The target is a WYL domain-containing protein from Paenibacillus, and the sequence used here may be just one domain of it. The binder is a 94-residue minibinder. All structures and binding outcomes below come from computational prediction, and none has been measured.

Target sequence: MSIWVFRNDESSLYVRFKYDEQMVMKIREIPGRKWVSDKKIWLIPFTAESIQLLQTLFEGTKIYVDAVLMEECGLFNNEVHTQDHIPSYL

Starting binder sequence: NRLRRIIAYYKRMLRDALDLGDLISAIEVIQNFLAVTRYFIRKVRRELRAARRNGASRAEIRELRRLIREGRRLIPRIRRAIRRVERRYRREQQ

Here is the predicted structure of the unmutated complex.
Amino acid sequence: MSIWVFRNDESSLYVRFKYDEQMVMKIREIPGRKWVSDKKIWLIPFTAESIQLLQTLFEGTKIYVDAVLMEECGLFNNEVHTQDHIPSYL
Amino acid sequence: NRLRRIIAYYKRMLRDALDLGDLISAIEVIQNFLAVTRYFIRKVRRELRAARRNGASRAEIRELRRLIREGRRLIPRIRRAIRRVERRYRREQQ
Repeated sequence: MSIWVFRNDESSLYVRFKYDEQMVMKIREIPGRKWVSDKKIWLIPFTAESIQLLQTLFEGTKIYVDAVLMEECGLFNNEVHTQDHIPSYL
Repeated sequence: NRLRRIIAYYKRMLRDALDLGDLISAIEVIQNFLAVTRYFIRKVRRELRAARRNGASRAEIRELRRLIREGRRLIPRIRRAIRRVERRYRREQQ
């Protein structure tokens, strides 16, 4: 199973995954999350707390991050689920 | 090279989405790939301007120009891939 994380705007990230009941239960634990039904995406706050909680809740799941977001946000570059630090592609 | 690493990363993302049959995620991935490729081209153009000002070697100038050309050639291919996956998604919604 995989999740995809892209920047939505200056205050939010969008999180995409194929529908799975356990993943929905996980994302609902993030304070400030929102489901956007017309786009079939989840929104979470663009904060250190939300990012750290996302990484903890989805431990063992592959988290793909927008390459620009990964370059601009150090919290993803130090993610524990990536045993080797992924170097900047940019 | 730097562009090949970006391509490889986005190919892995796309493969996982397609293997799951998740065409919504696949479309989002390819759209993000397009945006990141455009960003990469702008960044390398800035690097090229700085390299010229600082008297960088001809080899460095050529490599930066090559990266820009390769990025620009990639854009129409990415756009075609978006249209292809979008068309498949619409068919599967019938």

The site spans a strand surface bearing the target's Trp4, Phe6, Arg16 and Tyr64, the adjoining stretch from Asp66 to Glu72, and a tail ending in Tyr89 and Leu90. The binder meets it with two helices joined by a short loop. Each candidate carries one or more binder mutations and is compared with the parent sequence, the best design up to that point.

The first candidate has tyrosine in place of Asn32, in the second helix, and is a poorer predicted binder. The asparagine rests on the target's Phe6 and hydrogen bonds to its Asp66. The ring keeps Phe6 and reaches the target's Tyr14 but gives up that bond, while the binder's Tyr10 forms one to Asp66 instead. The mutation is not kept.

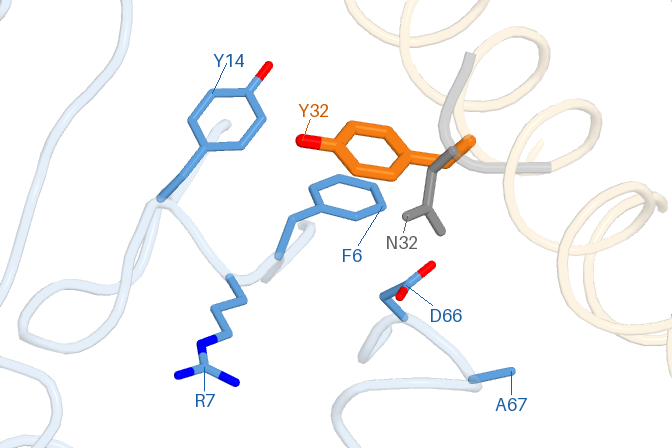
Tyrosine in place of Asn32 near the target's Phe6, Tyr14 and Asp66, with the old side chain gray, the new one orange and target residues blue. Each close-up shows one of several predicted models, with close polar atoms joined by dashes; the text goes by what most predictions agree on, which may be fewer bonds.

Leucine in place of Ile24, early in the second helix, is predicted to stabilize the complex. Both side chains lie against the target's Arg16 and Lys40, whose long aliphatic stems can accommodate a hydrophobic neighbor. The binder's Glu28 also gains contact with the target's Tyr14. Moving the side-chain branch away from the backbone may improve the fit, and Leu24 enters the parent sequence.

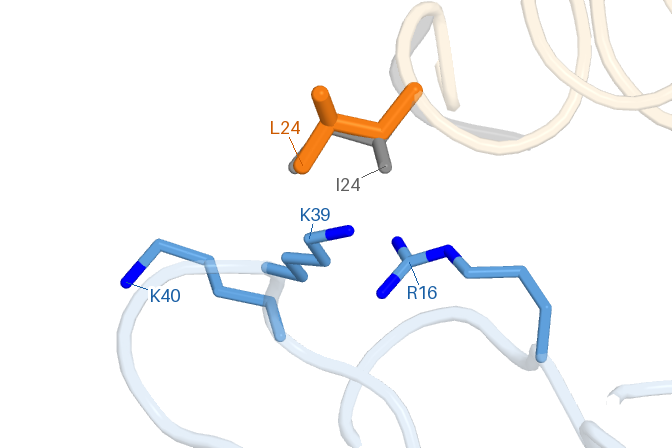
Leucine in place of Ile24, with the target's Arg16, Lys39 and Lys40.

Leucine in place of Ile6, in the first helix, together with tyrosine in place of Asn32, is predicted to be very damaging. Position 6 keeps the target's Tyr89 but lets go of Leu90, and position 32 again trades its Asp66 hydrogen bond for contact with Tyr14. The binder's Glu28 also leaves the target's Phe6, and its Tyr39 loses a bond to Glu72. Neither mutation is retained.

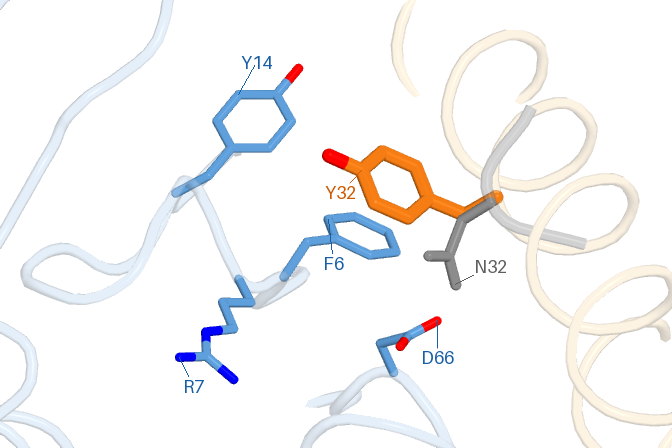
Tyrosine in place of Asn32, with the target's Phe6, Arg7, Tyr14 and Asp66.

Tyrosine in place of Asn32 alone, now on the Leu24 parent sequence, is predicted to be tolerated, with no clear gain. The ring touches only the target's Phe6, and the binder's Tyr10 takes over bonding to Asp66. The Glu28 and Tyr39 contacts disappear here too, which suggests that the previous large drop depends on Leu6 in that setting. The parent sequence is unchanged.

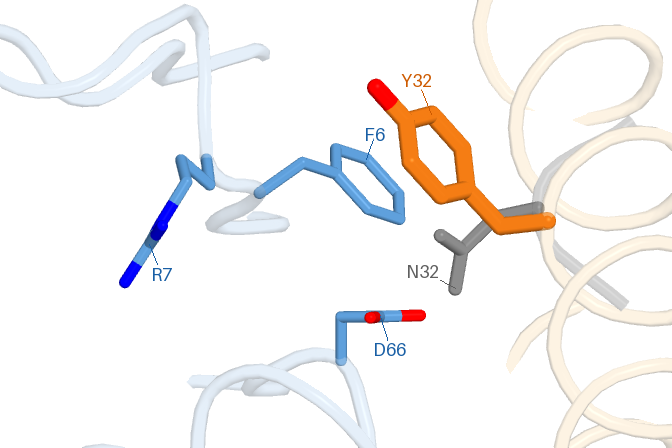
Tyrosine in place of Asn32, with the target's Phe6, Arg7 and Asp66.

A candidate with leucine in place of Arg12 and valine in place of Phe40 is a much poorer predicted binder. In the first helix, Leu12 sits against the target's Tyr64, which the arginine only grazes. In the second, the short valine fails to hold the Leu90 contact that phenylalanine makes. The binder shifts, and its Lys43 loses a hydrogen bond to that same target residue. A weakened hold on the tail may contribute, but the two effects cannot be separated, and both mutations are dropped.

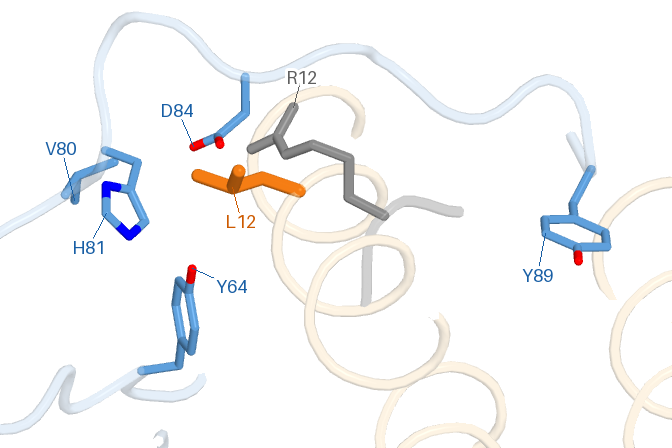
Leucine in place of Arg12, with target residues including Tyr64 and Tyr89.

Valine in place of Ala17, in the first helix, is predicted to destabilize the complex severely. The alanine's methyl group lies against the target's Trp4. With valine the model finds no reliable arrangement of the two proteins, so there are no new contacts to interpret. A side chain that branches right beside the backbone may fit poorly here, and alanine stays.

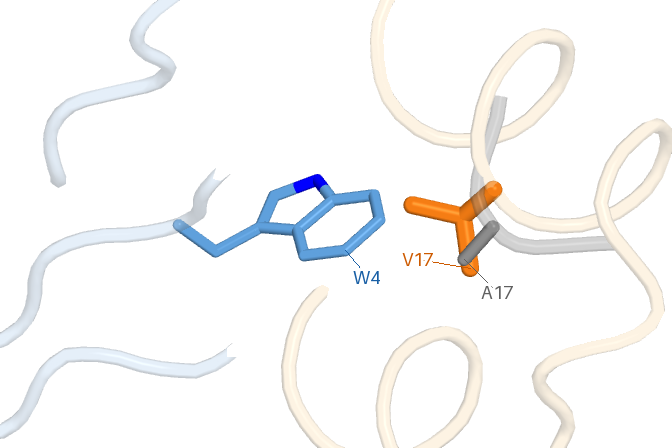
Valine in place of Ala17, with the target's Trp4.

Tyrosine in place of Glu28, in the second helix, is predicted to be highly advantageous. The glutamate touches the target's Phe6 and Tyr14 and hydrogen bonds to the latter. The tyrosine instead lies across Phe6, Arg16 and Ile41 and bonds to the backbone of the target's Lys39. A broad ring with a polar tip seems well suited to this partly hydrophobic patch, even though the binder's Tyr9 loses Met70 and its Met13 loses Phe6. Tyr28 is carried forward.

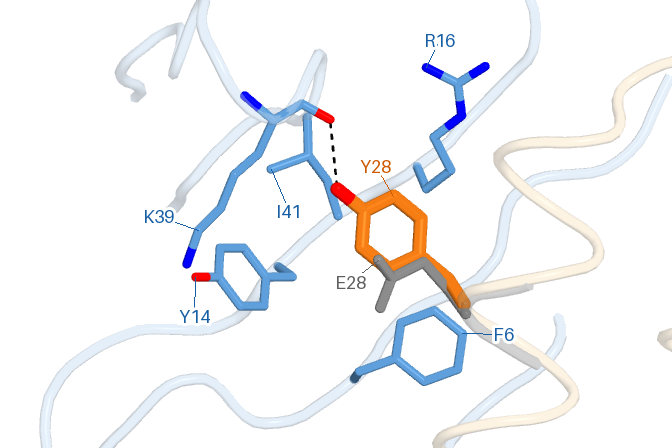
Tyrosine in place of Glu28, with the target's Phe6, Tyr14, Arg16, Lys39 and Ile41.

With histidine in place of Arg5, near the start of the first helix, predicted binding is essentially unchanged. The arginine just brushes the target's Ser88, whereas histidine settles against Tyr89. This added contact with the tail brings no evident benefit, so the parent sequence keeps arginine.

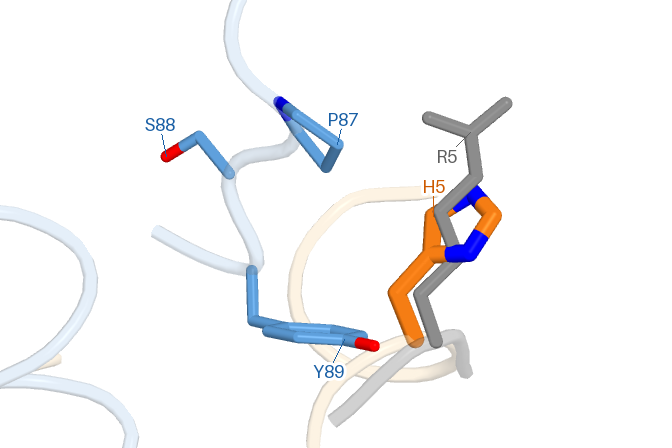
Histidine in place of Arg5, with the target's Pro87, Ser88 and Tyr89.

Aspartate in place of Tyr9, combined with lysine in place of Tyr39, is predicted to destabilize the complex greatly. Tyr9, in the first helix, covers the target's Tyr64, Val65 and Ile86 and bonds to the Val65 backbone, while aspartate reaches only Ala67. Tyr39, in the second, contacts the target's Val68 and Leu90 and bonds to Glu72, while lysine finds no lasting partner. The binder also moves. Losing aromatic surface probably matters, though neither mutation can be singled out, and both are rejected.

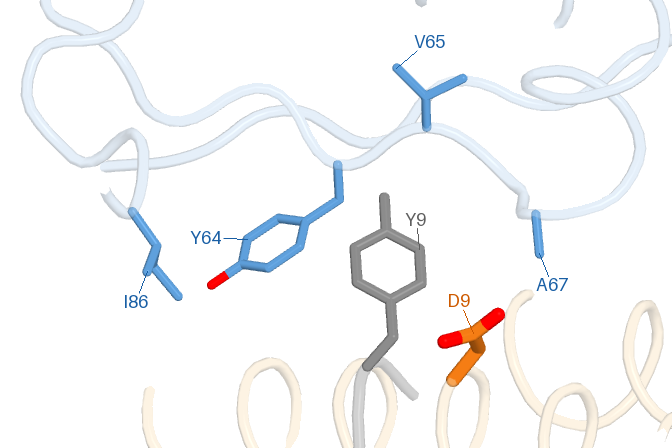
Aspartate in place of Tyr9, with the target's Tyr64, Val65, Ala67 and Ile86.

Threonine in place of Ser25, in the second helix, is predicted to be neutral. Like serine, it touches the target's Trp4 and hydrogen bonds to Arg16. The shared hydroxyl likely explains the similar result, with the extra methyl accommodated. Serine remains in the parent sequence.

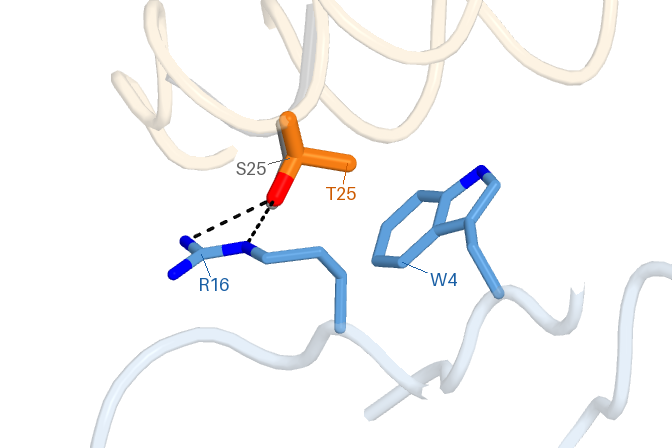
Threonine in place of Ser25, with the target's Trp4 and Arg16.

Valine in place of Asp16 and phenylalanine in place of Ala17, both in the first helix, give a poorer predicted binder. Valine keeps contact with the target's Tyr64 but cannot reproduce the aspartate's hydrogen bonds to Ser2 and Tyr64 or its salt bridge to Lys62. The phenylalanine spreads over the target's Ser2, Trp4 and Tyr64, so bulk at position 17 does not in itself prevent a modelled complex. The lost polar interactions may outweigh the added packing, and the pair is set aside.

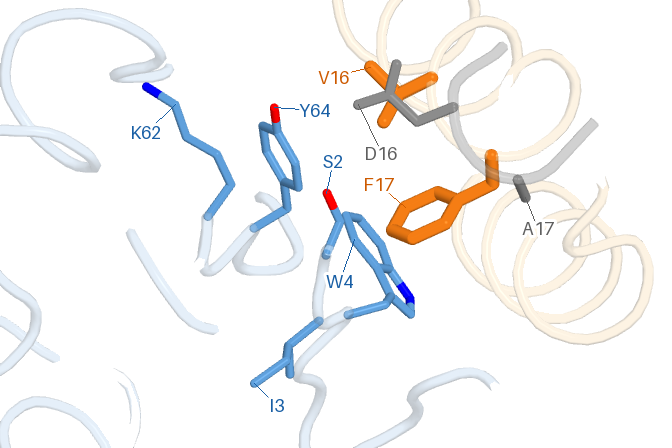
Valine in place of Asp16 and phenylalanine in place of Ala17, with the target's Ser2, Trp4, Lys62 and Tyr64.

Leucine in place of Ile6 and tyrosine in place of Asn32, this time on the parent sequence carrying Tyr28, are predicted to be advantageous. Leu6 preserves the contact with the target's Leu90. Tyr32 lies against Phe6 and Asp66 and exchanges the asparagine's Asp66 bond for one to the backbone of the target's Arg7. The binder's Tyr10 picks up Asp66, its Tyr9 gains Tyr89, and its Val36 gains Leu90. The same pair was predicted to be very damaging alongside Glu28, so Tyr28, one helical turn from position 32, appears to change how it fits. Both mutations are adopted, with the credit undivided.

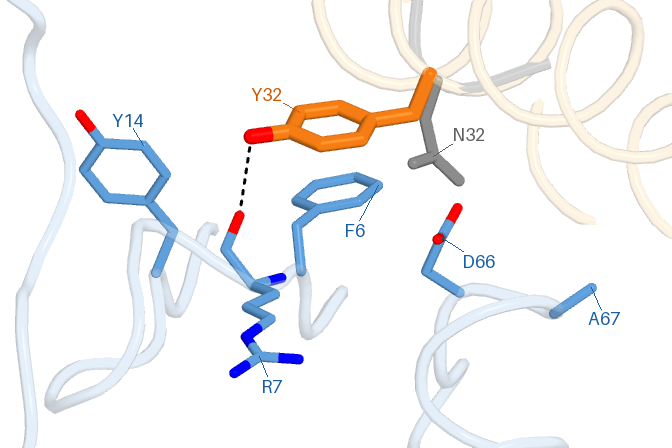
Tyrosine in place of Asn32, with target residues including Phe6, Arg7 and Asp66.

Glutamine in place of Arg12 with leucine in place of Phe40 is predicted to be tolerated, leaving the design about level. Glutamine rests on the target's Tyr64, where arginine has only a glancing contact. Leucine still reaches the target's Leu90, unlike the earlier valine, which suggests that a hydrophobic side chain of sufficient length can serve at position 40. Neither mutation is taken up.

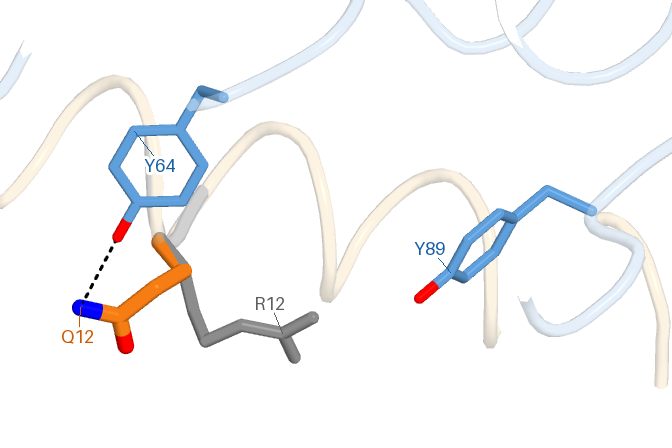
Glutamine in place of Arg12, with the target's Tyr64 and Tyr89.

Leucine in place of Asp22, in the loop between the helices, makes a far poorer predicted binder. The aspartate forms a salt bridge with the target's Arg16 and both touches Lys18 and bonds to its backbone. Leucine offers neither charge nor a side-chain hydrogen bond, and no dependable complex emerges. This basic patch probably needs its acidic partner, and Asp22 stays.

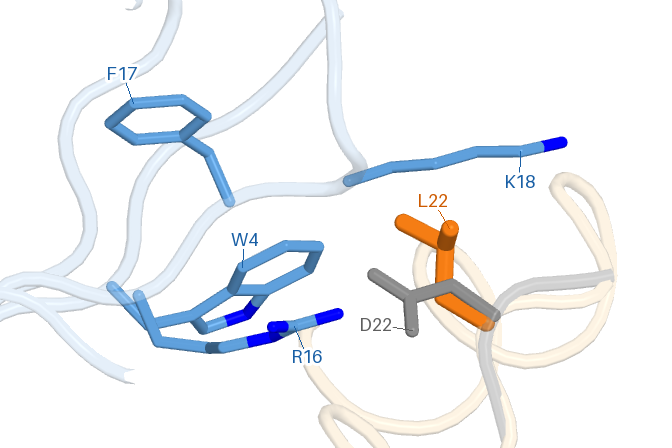
Leucine in place of Asp22, overlaid on the parent's pose, with the target's Trp4, Arg16 and Lys18.

Isoleucine in place of Met13 plus methionine in place of Val29 is predicted to be severely damaging. The original residues meet the target's Trp4 from opposite helices, with Met13 also making a backbone hydrogen bond to it and touching Tyr64. The candidate cannot be placed on the target with confidence. Reshaping both sides of the tryptophan's seat may spoil the fit, although either change could be responsible. Both are discarded.

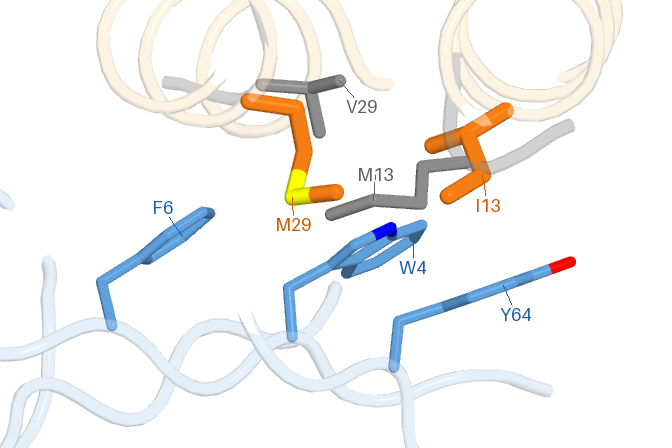
Isoleucine in place of Met13 and methionine in place of Val29, overlaid on the parent's pose, with the target's Trp4, Phe6 and Tyr64.

Isoleucine in place of Ser25 and glutamate in place of Tyr28 are predicted to destabilize the complex strongly. Isoleucine contacts the target's Trp4, Arg16 and Phe17 but lacks the hydroxyl that bonds to Arg16. Glutamate gains a salt bridge to Arg16 and a bond to Tyr14, yet abandons the target's Phe6, Ile41 and Lys39 backbone. The binder's Asp22 also releases Lys18. Undoing Tyr28 plausibly accounts for much of the drop, though isoleucine may add to it. The parent sequence stands.

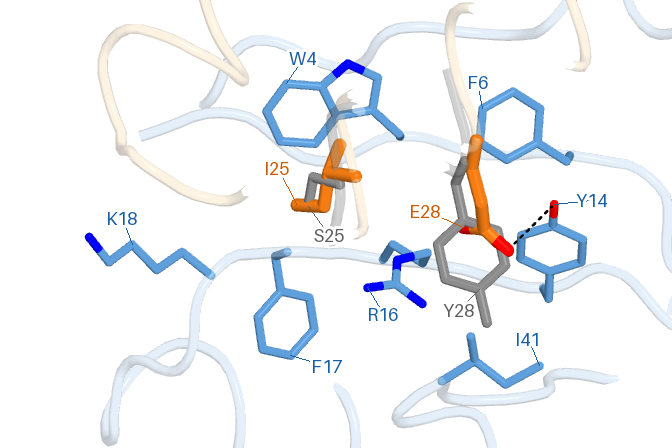
Isoleucine in place of Ser25 and glutamate in place of Tyr28, with target residues including Trp4, Phe6, Tyr14, Arg16 and Ile41.

A candidate with lysine in place of Tyr10, in the first helix, is a much poorer predicted binder. The tyrosine lies on the target's Ala67 and hydrogen bonds to its backbone and to Asp66. Lysine could in principle pair with that aspartate, but the prediction settles on no convincing binding mode. The rigid ring and its hydroxyl seem to matter more than complementary charge, and Tyr10 is retained.

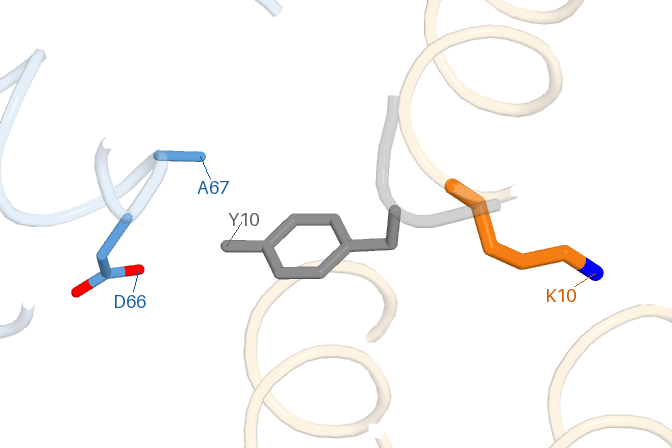
Lysine in place of Tyr10, with the target's Asp66 and Ala67.

Proline in place of Lys43, in the second helix, is predicted to be highly damaging. The lysine touches the target's Leu90 and bonds to its backbone, whereas proline makes no stable target contact. The binder's Val36 and Tyr39 lose Leu90 as well. Proline lacks the backbone amide hydrogen a helix needs, so local distortion may explain why the loss spreads. The mutation is rejected.

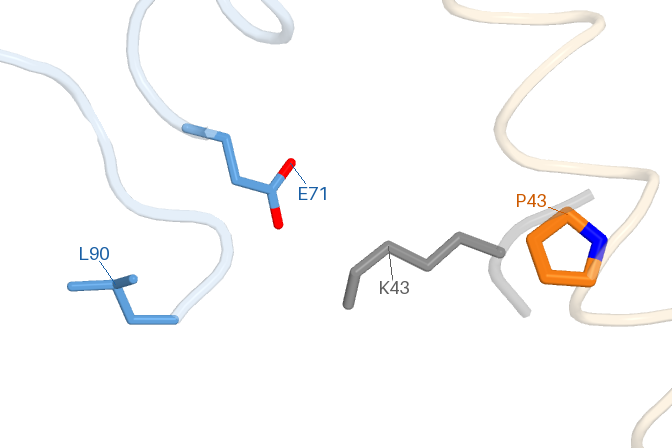
Proline in place of Lys43, with the target's Glu71 and Leu90.

Leucine in place of Met13 is predicted to destabilize the complex sharply. It still touches the target's Trp4 and Tyr64, but the backbone hydrogen bond to Trp4 is gone. The binder's Tyr9 loses Tyr64, its Asp16 loses Ser2 and its Tyr28 loses Arg16, while its Arg12 comes close to the target's like-charged Lys62. Methionine's flexible, unbranched chain may fit where a branched one cannot, which would also agree with the isoleucine candidate. Met13 stays.

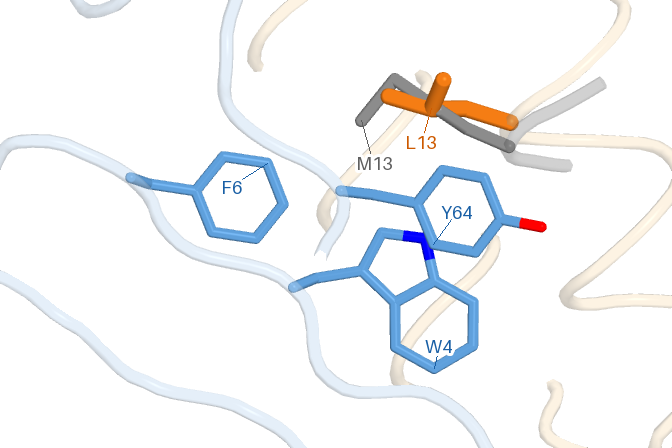
Leucine in place of Met13, with the target's Trp4, Phe6 and Tyr64.

The best design overall carries Leu6, Leu24, Tyr28 and Tyr32. It is a far better predicted binder than the starting sequence, and its interface is modelled with confidence.

Final binder sequence: NRLRRLIAYYKRMLRDALDLGDLLSAIYVIQYFLAVTRYFIRKVRRELRAARRNGASRAEIRELRRLIREGRRLIPRIRRAIRRVERRYRREQQ

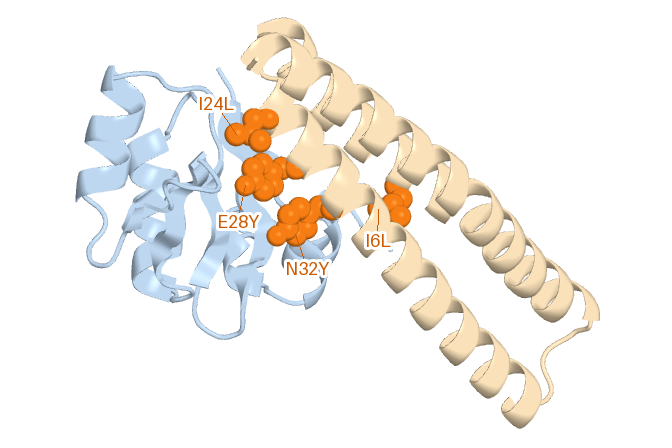
The whole final complex, with the target pale blue, the binder pale orange and side chains that differ from the start as orange spheres.

The predictions favor a binder that cradles the target's Trp4 with methionine at position 13, alanine at 17, a small hydroxyl side chain at 25 and valine at 29. Around the target's Arg16 and Phe6, they favor aspartate at binder position 22, leucine at 24 and especially tyrosine at 28. Leu6 and Tyr32 are predicted to help as a pair once Tyr28 is present.

Tyrosine at binder position 10 suits the target's Asp66 and Ala67. Paired mutations give less direct support for Tyr9, Asp16 and Tyr39. The target's Leu90 appears best held by a sizeable hydrophobic residue at binder position 40 and lysine at 43, while positions 5 and 12 allow some variation.

The predictions argue against branched side chains at 13, valine at 17, proline at 43, loss of the loop's acidic residue, and exchanging the interface tyrosines for charged residues, even where a salt bridge seems within reach.